Mutational analysis of a minibinder against a Pinibacter acyl-CoA thioesterase

The target was an acyl-CoA thioesterase from Pinibacter, with the sequence: MQEPVGDVYAHTIAVEANDIDELGHVNNIVYVRWVQEAAAAHWNYLADEETKRENAWVVVRHEIDYLSPALISDDVVAKTWVGESGGAKSVRYVDVCSATGKIFAKAKTTWCLLSAQNMRPKRIDEKMLAVLFKK

The starting minibinder, which served as the first reference, had the sequence: HFNFKLPSFFFFFLLDYLKAREKMGGSDDEDDDMRAIDEELQRFYALVEEVMAAYGGAGALSPEEIQYRAQLLLEERERQQ

Structure prediction before any mutation:
């Protein structure tokens, strides 16, 4: 079950001509970019400048279901929220949708927290959980 | 252009990551869980470097294409073990 357990962040996406394949559909690889952009936008919203300077995130794994093709004419929104987080890893969900609620793709991305000082994994502590869940 | 061009630390920073790790050297004061995750990351980002080399360097493919292909290689190699 991928229901949101925290605040859902909406990230507006502009579909561009370069995103479109020969069939007029958004290329599947573009959804990967959108998923990462939505995660970055949400992190930028959640974290203050000090937190952003001290921490970095890297992708461990993307799991994406491509459910319906988006078109250049679509108004696209990526809705994202943080899920299970522990150790040094945090799971993030992204639903890529139309403005009317049609789901184009559903993504589960595993991110790893790094110290920006030495680029090694660091444990997600209670302070970081408060940032991720906006407490 | 709200938050579409974030620093490399958040999205793709293979060379910066590897350089930072090399300069910092190894450390034995990390716990076993963090060390295991670190080794997992190093394996994945080694595949990122491999994809970049196969396609003529970083500029030949978009960052997301490189990462996606590296993930496919990782999954394929794990199935063979």
């Amino acid at each position: 079950m991928q229901e949101p357990v925290g605040d859902v962040y909406a990230h507006t996406i502009a579909v561009e001509a370069n995103d479109i394949d020969e069939l007029g559909h958004v290329n599947n690889i573009v959804y990967v970019r959108w998923v990462q952009e939505a995660a970055a936008a949400h992190w930028n919203y959640l974290a203050d400048e000090e937190t952003k300077r001290e921490n970095a995130w890297v992708v461990v794994r993307h799991e994406i279901d491509y459910l319906s093709p988006a078109l250049i004419s679509d108004d696209v929104v990526a809705k994202t929220w943080v899920g299970e987080s522990g150790g040094a890893k945090s799971v993030r969900y992204v639903d890529v949708c139309s403005a009317t609620g049609k789901i184009f793709a559903k993504a589960k991305t595993t991110w790893c927290l790094l110290s920006a000082q030495n680029m090694r994994p660091k444990r997600i502590d209670e302070k970081m959980l408060a940032v991720l869940f906006k407490k | 252009h709200f938050n579409f061009k974030l620093p490399s630390f958040f999205f793709f920073f293979l060379l910066d990551y590897l350089k930072a790790r090399e300069k910092m050297g190894g450390s034995d004061d990390e716990d076993d869980d963090m060390r295991a995750i670190d080794e997992e990351l190093q394996r994945f980002y080694a595949l990122v470097e491999e994809v970049m080399a196969a396609y003529g360097g970083a500029g030949a493919l978009s960052p997301e294409e490189i990462q996606y292909r590296a993930q496919l290689l990782l999954e394929e190699r794990e199935r063979q073990q």

All structures and outcomes described here were computed, and none was confirmed by experiment.

The variant carrying aspartate 31 to glutamine and methionine 34 to proline was predicted to be a far weaker binder than the reference and was discarded. Binder Asp31 had formed a salt bridge with target Arg123, while Met34 lay against target Gly87, Ala88 and Pro121 to Arg123. The variant could not be placed reliably, plausibly because it lost a charge pair while gaining a helix-disrupting proline.

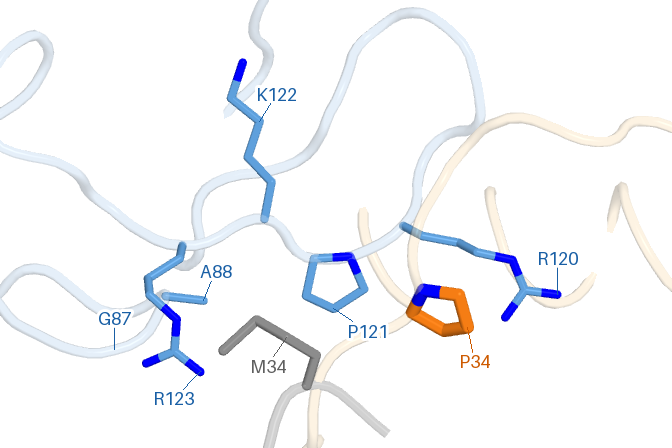
Methionine 34 to proline, overlaid on the reference pose near target Gly87, Ala88 and Arg120 to Arg123, with the old side chain gray, the new one orange and target residues blue. These views use one predicted model apiece and draw its polar contacts as dashes; a bond that most other predictions lack is treated as absent in the text.

With phenylalanine 2 to tyrosine, phenylalanine 10 to serine and arginine 21 to glutamate, binding was expected to be far weaker than that of the reference, which was retained. Binder Phe2 had no persistent contact, Phe10 grazed target Gln36, Trp57 and Val58, and Arg21 lay against target Arg120. Relieving that like-charge pairing might have helped, yet no dependable pose emerged, and the contacts did not explain why.

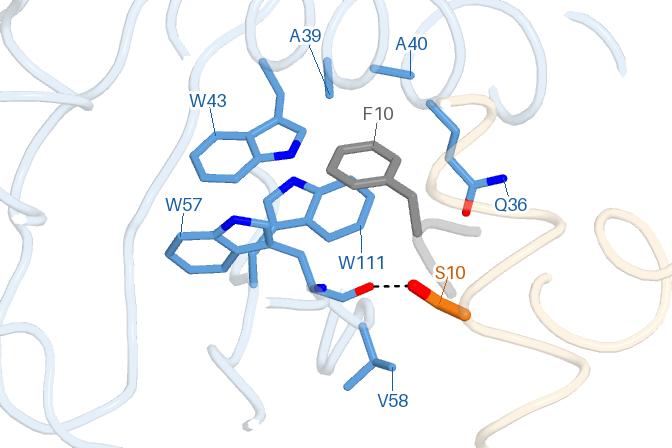
Phenylalanine 10 to serine, with target Gln36, Ala39, Ala40, Trp57 and Trp111.

The modelled interface for aspartate 16 to glutamine with isoleucine 37 to valine was better than that of the reference. In the first helix, Gln16 reached target Met119, where aspartate had made no lasting contact. In the second, Val37 kept target Ala88 and Pro121 but lost Lys89. A neutral amide may suit a neighbouring methionine better than a carboxylate does, although neither mutation was tested alone. This variant became the reference.

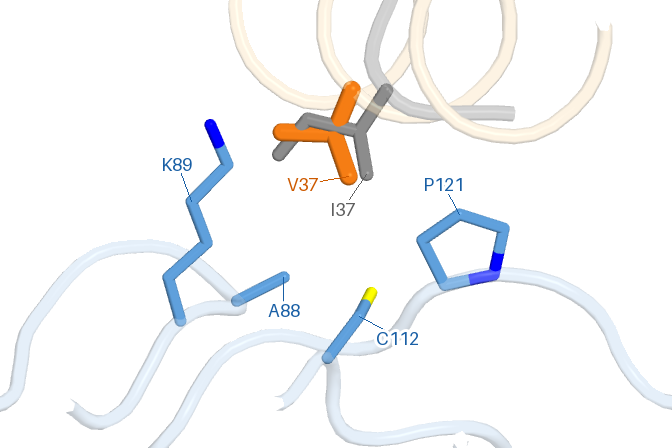
Isoleucine 37 to valine, with target Ala88, Lys89, Cys112 and Pro121.

Combining asparagine 3 to phenylalanine, glutamate 40 to tyrosine and glutamine 67 to methionine gave a far weaker predicted binder, which was not kept. Binder Asn3 had no stable partner, but Glu40 had paired with target Lys89 and touched Val60, and Gln67 had rested on target Val32, Val59 and His62. The lost salt bridge was one possible cause, though the new pose was too uncertain to interpret.

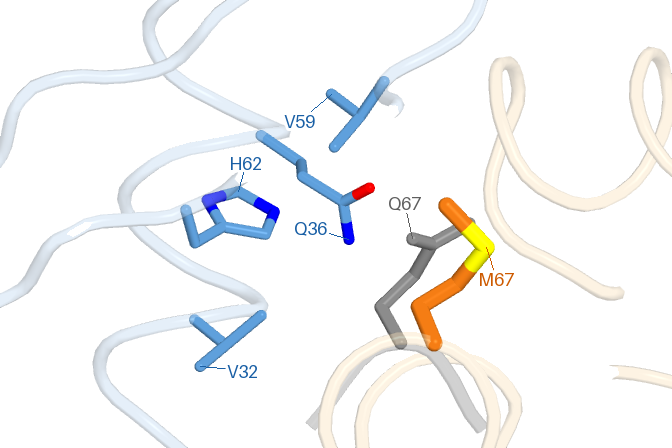
Glutamine 67 to methionine, with target Val32, Gln36, Val59 and His62.

For leucine 6 to methionine with phenylalanine 10 to glutamine, expected binding was weaker, and the reference stood. Binder residue 6 exchanged target Ala40 and Ala41 for a glancing contact with Glu37. Binder Phe10 had by now settled against target Gln36, Ala39, Ala40 and Trp111, whereas Gln10 met only Val59. That largely nonpolar patch probably suited an aromatic ring better than an amide.

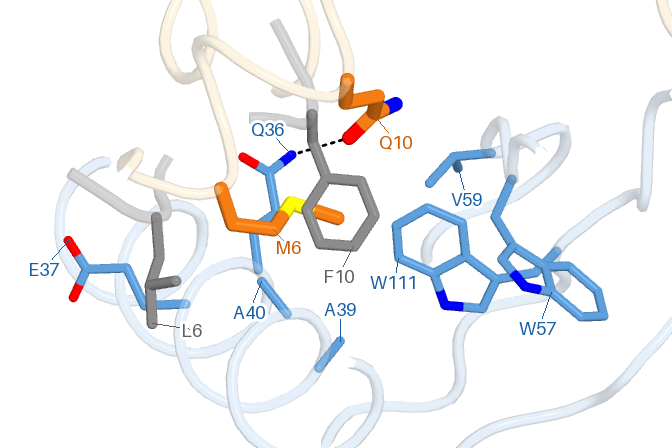
Phenylalanine 10 to glutamine and leucine 6 to methionine, with target Glu37, Ala40, Val59 and Trp111.

The computed interface for glutamine 16 to valine with methionine 34 to arginine was far worse than that of the reference, and both were dropped. Binder Gln16 had touched target Met119, and Met34 had lain between the target loops bearing Ala88 and Pro121. No reliable pose was found; the new arginine may have been repelled by target Lys122 and Arg123.

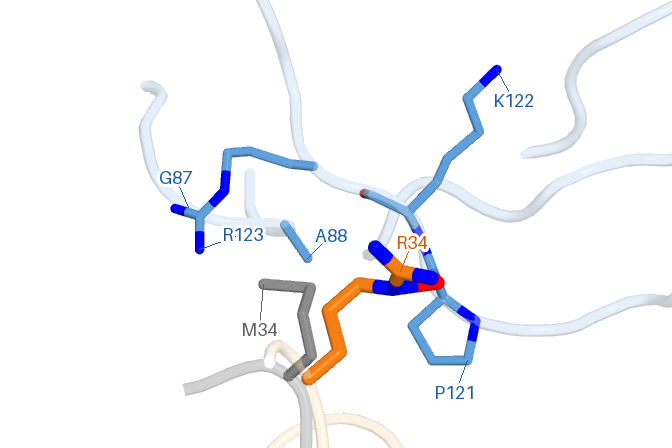
Methionine 34 to arginine, with target Gly87, Ala88, Pro121, Lys122 and Arg123.

The variant with tyrosine 17 to arginine and glutamate 64 to methionine was predicted to be a far weaker binder and was set aside. Binder Arg17 kept target Met119 and hydrogen-bonded to the Ala116 backbone, but lost the tyrosine's contact with Leu114. In the third helix, Met64 touched target Arg33 and Gln36, giving up Ile29, Val32 and the Arg33 salt bridge. The binder shifted and its Phe10 left target Ala39, Ala40 and Trp111, suggesting that one or both original residues helped hold it in position.

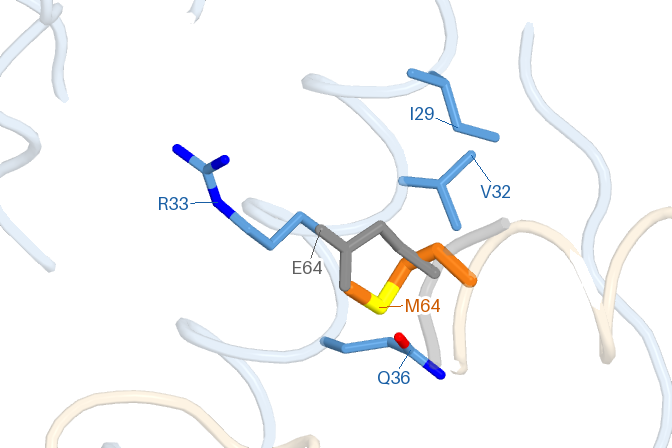
Glutamate 64 to methionine, with target Ile29, Val32, Arg33 and Gln36.

With proline 7 to asparagine and glutamine 71 to arginine, binding was expected to be far weaker, leaving the reference unchanged. Binder loop residue 7 moved from target Glu37 to Arg33. Binder Gln71 had hydrogen-bonded to the backbone of target His62; Arg71 bonded to that of Val60 instead and lay against target Arg61, where the like charges probably carried a cost.

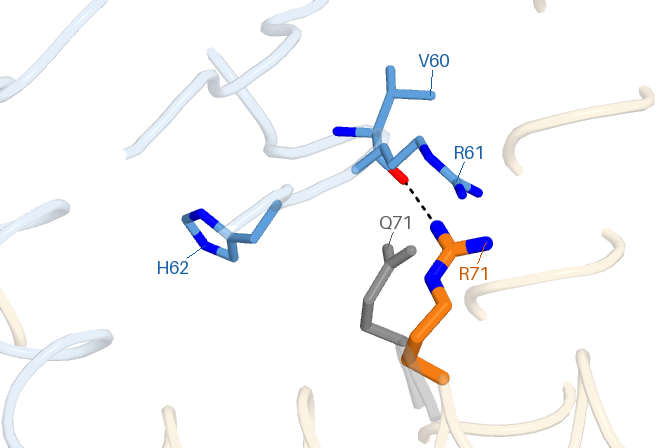
Glutamine 71 to arginine, with target Val60, Arg61 and His62.

The modelled interface for glutamine 67 to lysine, tyrosine 68 to leucine and glutamate 78 to glutamine was far worse, and none was adopted. In the third helix, Gln67 had contacted target Val32, Val59 and His62, Tyr68 had covered target Ile29 and Val32, and Glu78 had paired with target Arg61. The variant had no well-defined placement. A more positive helix may have been poorly matched to this arginine-bearing surface.

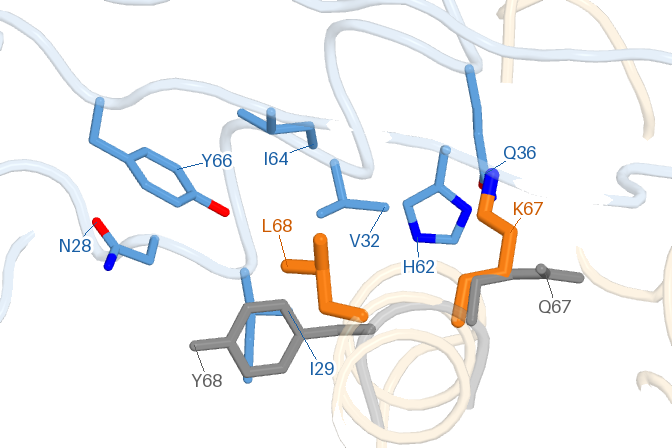
Tyrosine 68 to leucine and glutamine 67 to lysine, overlaid on the reference pose near target Ile29, Val32 and His62.

Mutating glycine 26 to proline gave a stronger predicted binder than the reference. The loop glycine had no persistent contact and the proline only brushed target Arg120, but binder Met24 gained target Met119 and binder Asp33 formed a salt bridge with target Arg123. Proline restricts the backbone and may have steadied the loop between the first two helices. The variant became the reference.

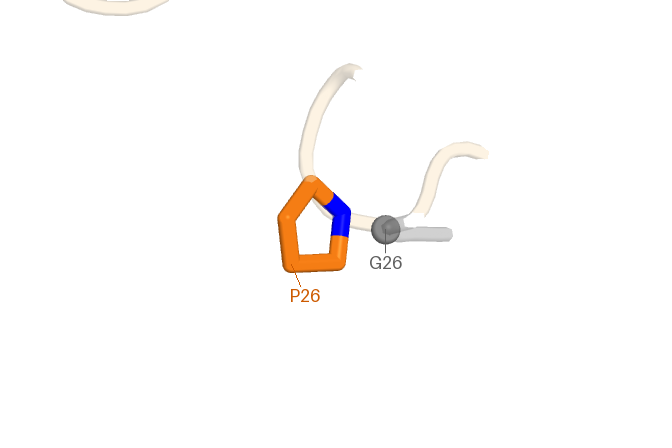
Glycine 26 to proline, with no target residue near enough to be drawn.

For phenylalanine 9 to methionine, glutamate 40 to lysine and glutamine 71 to serine, expected binding was far weaker, and the reference was kept. Binder residue 9 lost target Ala40 and Trp43, and Lys40 put a like charge beside target Lys89 in place of a salt bridge. Binder Ser71 touched target Val60 and still hydrogen-bonded to His62, but no longer to its backbone. Any of these changes could have contributed to the accompanying shift in pose.

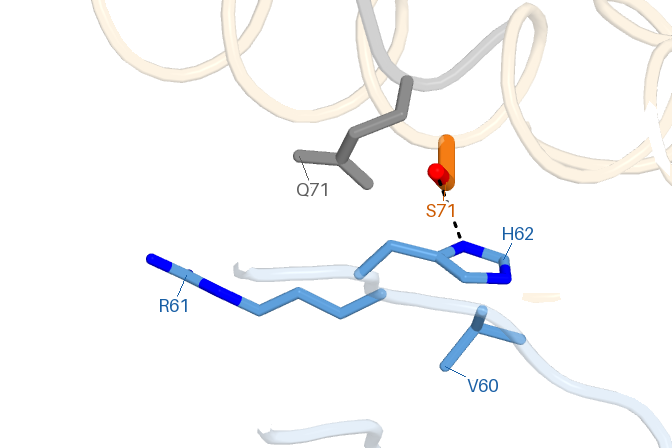
Glutamine 71 to serine, with target Val60, Arg61 and His62.

The computed interface for serine 8 to phenylalanine, methionine 24 to leucine and glutamine 71 to tyrosine was worse, and the variant was discarded. Binder residue 8 lost a marginal contact with target Gln36, and Leu24 kept target Arg120 but not Met119. Binder Tyr71 lay on target Val59 and His62 without the backbone hydrogen bond. Arginine and serine had also forfeited that bond, hinting at its value, though always alongside other mutations.

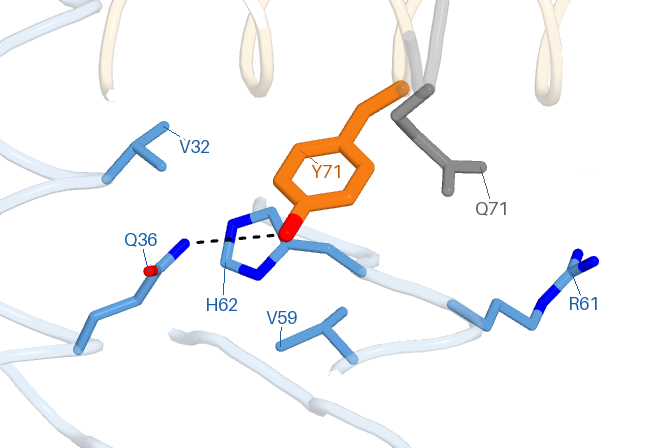
Glutamine 71 to tyrosine, with target Val59, Arg61 and His62.

The variant with leucine 6 to phenylalanine and alanine 20 to glutamine was predicted to be a weaker binder and was not retained. Binder Leu6 no longer had a steady partner, and Phe6 only grazed target Asn44. Binder Gln20 touched target Met119 as alanine had, while Tyr45 lost its packing against target Val59. These small differences offered no clear explanation.

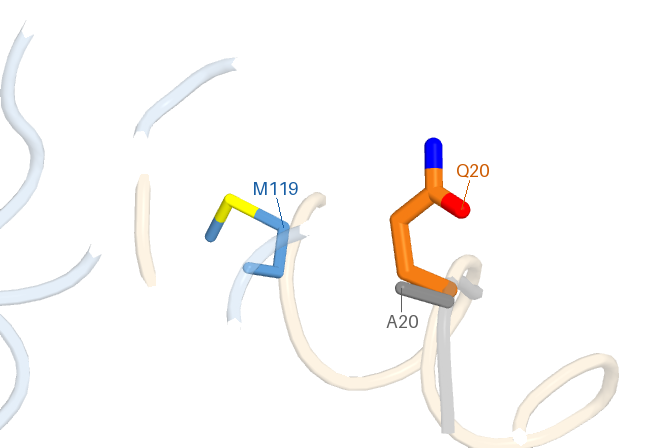
Alanine 20 to glutamine, with target Met119.

With leucine 6 to phenylalanine and phenylalanine 13 to alanine, binding was expected to be about level with the reference, which stayed in place. Binder residue 6 made no lasting contact in either form. Binder Phe13 had rested on target Ala56, whereas Ala13 skimmed Ala56 to Val58 and Met119, so the ring appeared dispensable. The tolerance of Phe6 here also pointed to Gln20 as the likelier liability in the preceding variant.

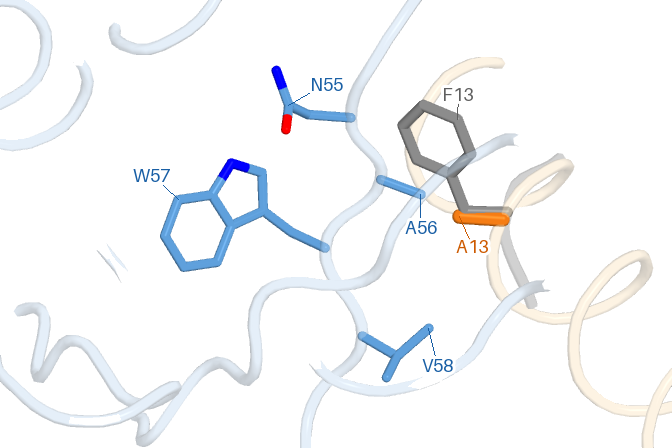
Phenylalanine 13 to alanine, with target Asn55, Ala56, Trp57 and Val58.

The modelled interface for leucine 6 to phenylalanine, phenylalanine 44 to lysine and alanine 58 to valine was better than that of the reference. Binder loop residues 6 and 58 had no stable target contact before or after. In the second helix, Phe44 had lain against target Val59 and Val60, and Lys44 hydrogen-bonded to their backbone. Either those bonds or removal of the bulky ring may have helped, but the lysine was not tested alone. All three mutations entered the reference.

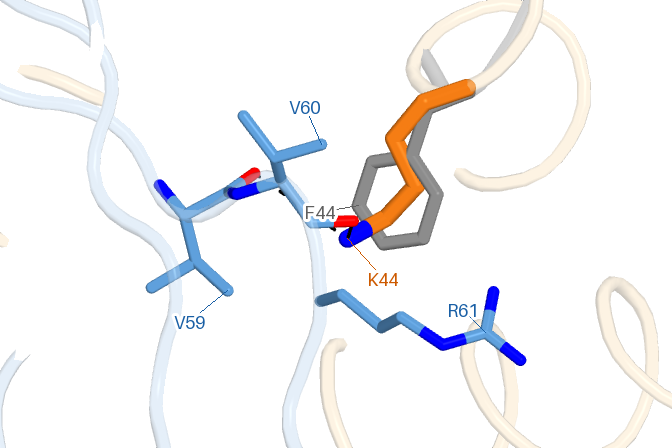
Phenylalanine 44 to lysine, with target Val59, Val60 and Arg61.

Combining asparagine 3 to phenylalanine, phenylalanine 13 to tyrosine and lysine 44 to valine gave a binder predicted to be about as effective as the reference, which was retained. Binder residue 3 lost a faint contact with target Asn44, and Tyr13 kept target Ala56 and Trp57 while adding a hydrogen bond to Trp43. Binder Val44 scarcely reached target Val59 and Val60, so the lysine's bonds were apparently either inessential or offset by gains elsewhere.

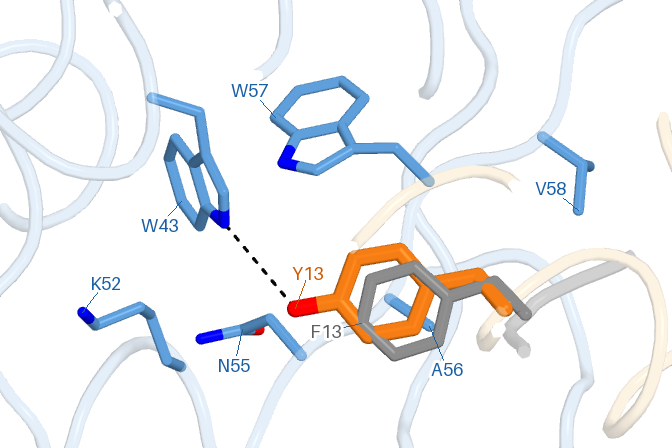
Phenylalanine 13 to tyrosine, with target Trp43, Ala56 and Trp57.

For aspartate 38 to tryptophan, expected binding was roughly on par with the reference, and the mutation was not adopted. This second-helix position still lay against target Arg120 and Pro121 but lost its salt bridge to the arginine. Binder Glu30 took up that pairing, which may have compensated.

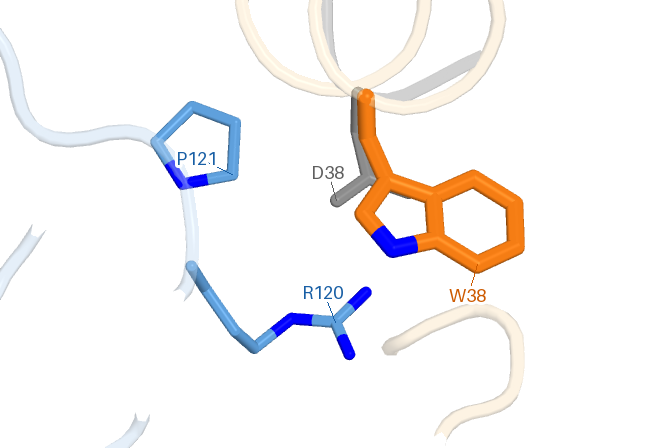
Aspartate 38 to tryptophan, with target Arg120 and Pro121.

The computed interface for phenylalanine 13 to alanine, aspartate 28 to glutamate and glutamine 67 to glutamate was about equal to that of the reference, which stood. Binder Ala13 loosened the contact with target Ala56 and Trp57, and loop residue 28 remained without a steady partner. Binder Glu67 added target Val32 and His62 to the Val59 contact made by glutamine, suggesting that a similarly shaped acid could be accommodated.

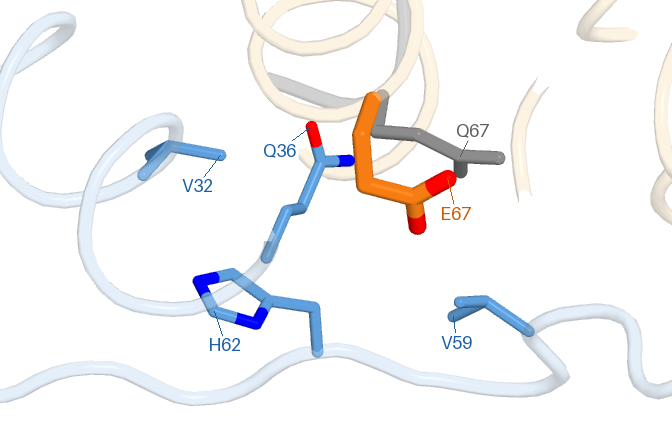
Glutamine 67 to glutamate, with target Val32, Gln36, Val59 and His62.

The variant with phenylalanine 13 to alanine and lysine 23 to alanine was predicted to bind about as well as the reference and did not replace it. Binder Ala13 again only skimmed target Ala56, Trp57 and their neighbours, and first-helix residue 23 had no persistent contact in either form. Neither original side chain appeared essential.

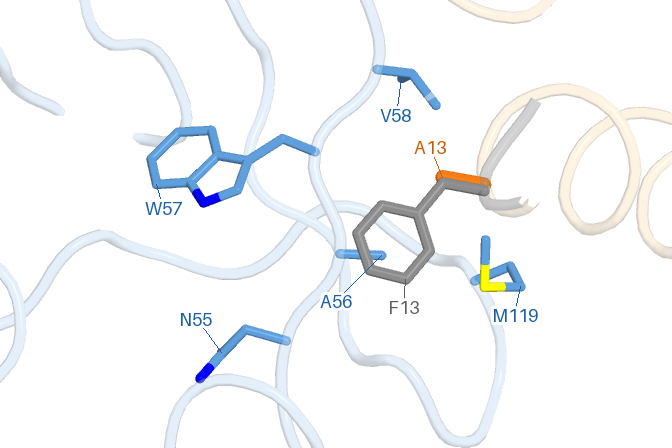
Phenylalanine 13 to alanine, with target Asn55 to Val58 and Met119.

The best design overall carried leucine 6 to phenylalanine, aspartate 16 to glutamine, glycine 26 to proline, isoleucine 37 to valine, phenylalanine 44 to lysine and alanine 58 to valine. It had a confidently modelled interface and was predicted to bind far better than the starting design. Its sequence was: HFNFKFPSFFFFFLLQYLKAREKMGPSDDEDDDMRAVDEELQRKYALVEEVMAAYGGVGALSPEEIQYRAQLLLEERERQQ

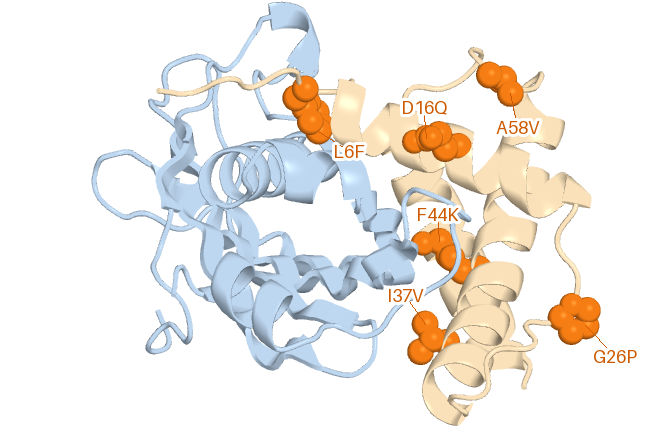
The final complex, with the target pale blue, the binder pale orange and side chains differing from the start as orange spheres.

Taken together, the predictions favored nonpolar packing flanked by acidic residues, although most positions were changed only in combination or not at all. Aromatic binder residues covered hydrophobic patches: Phe10 at target Ala39, Ala40, Trp57 and Trp111, Tyr17 at target Val58, Leu114 and Met119, and Tyr68 at target Ile29 and Val32. The binder's aliphatic Met34 and Val37 met target Pro121, its Leu41 met target Val58 and Cys112, and its uncharged Gln16, Ala20 and Met24 surrounded target Met119. Binder Glu40, Glu64 and Glu78 paired with target Lys89, Arg33 and Arg61, respectively, and binder Asp31 and Asp33 with target Arg123. Hydrogen bonds from binder Lys44, Tyr45 and Gln71 engaged the backbone of the target strand from Val59 to His62, with glutamine seemingly preferred at 71 and the lysine replaceable. Proline at binder position 26 was the only predicted gain traced to a single mutation.

The predictions tolerated small or aromatic residues at binder position 13 and tryptophan at 38. They disfavored variants that brought positive charge to positions 34, 40, 67 or 71, near basic target residues, put proline at 34, removed the rings at 10, 17 or 68, enlarged Ala20, or gave up the acids at 31, 40, 64 or 78.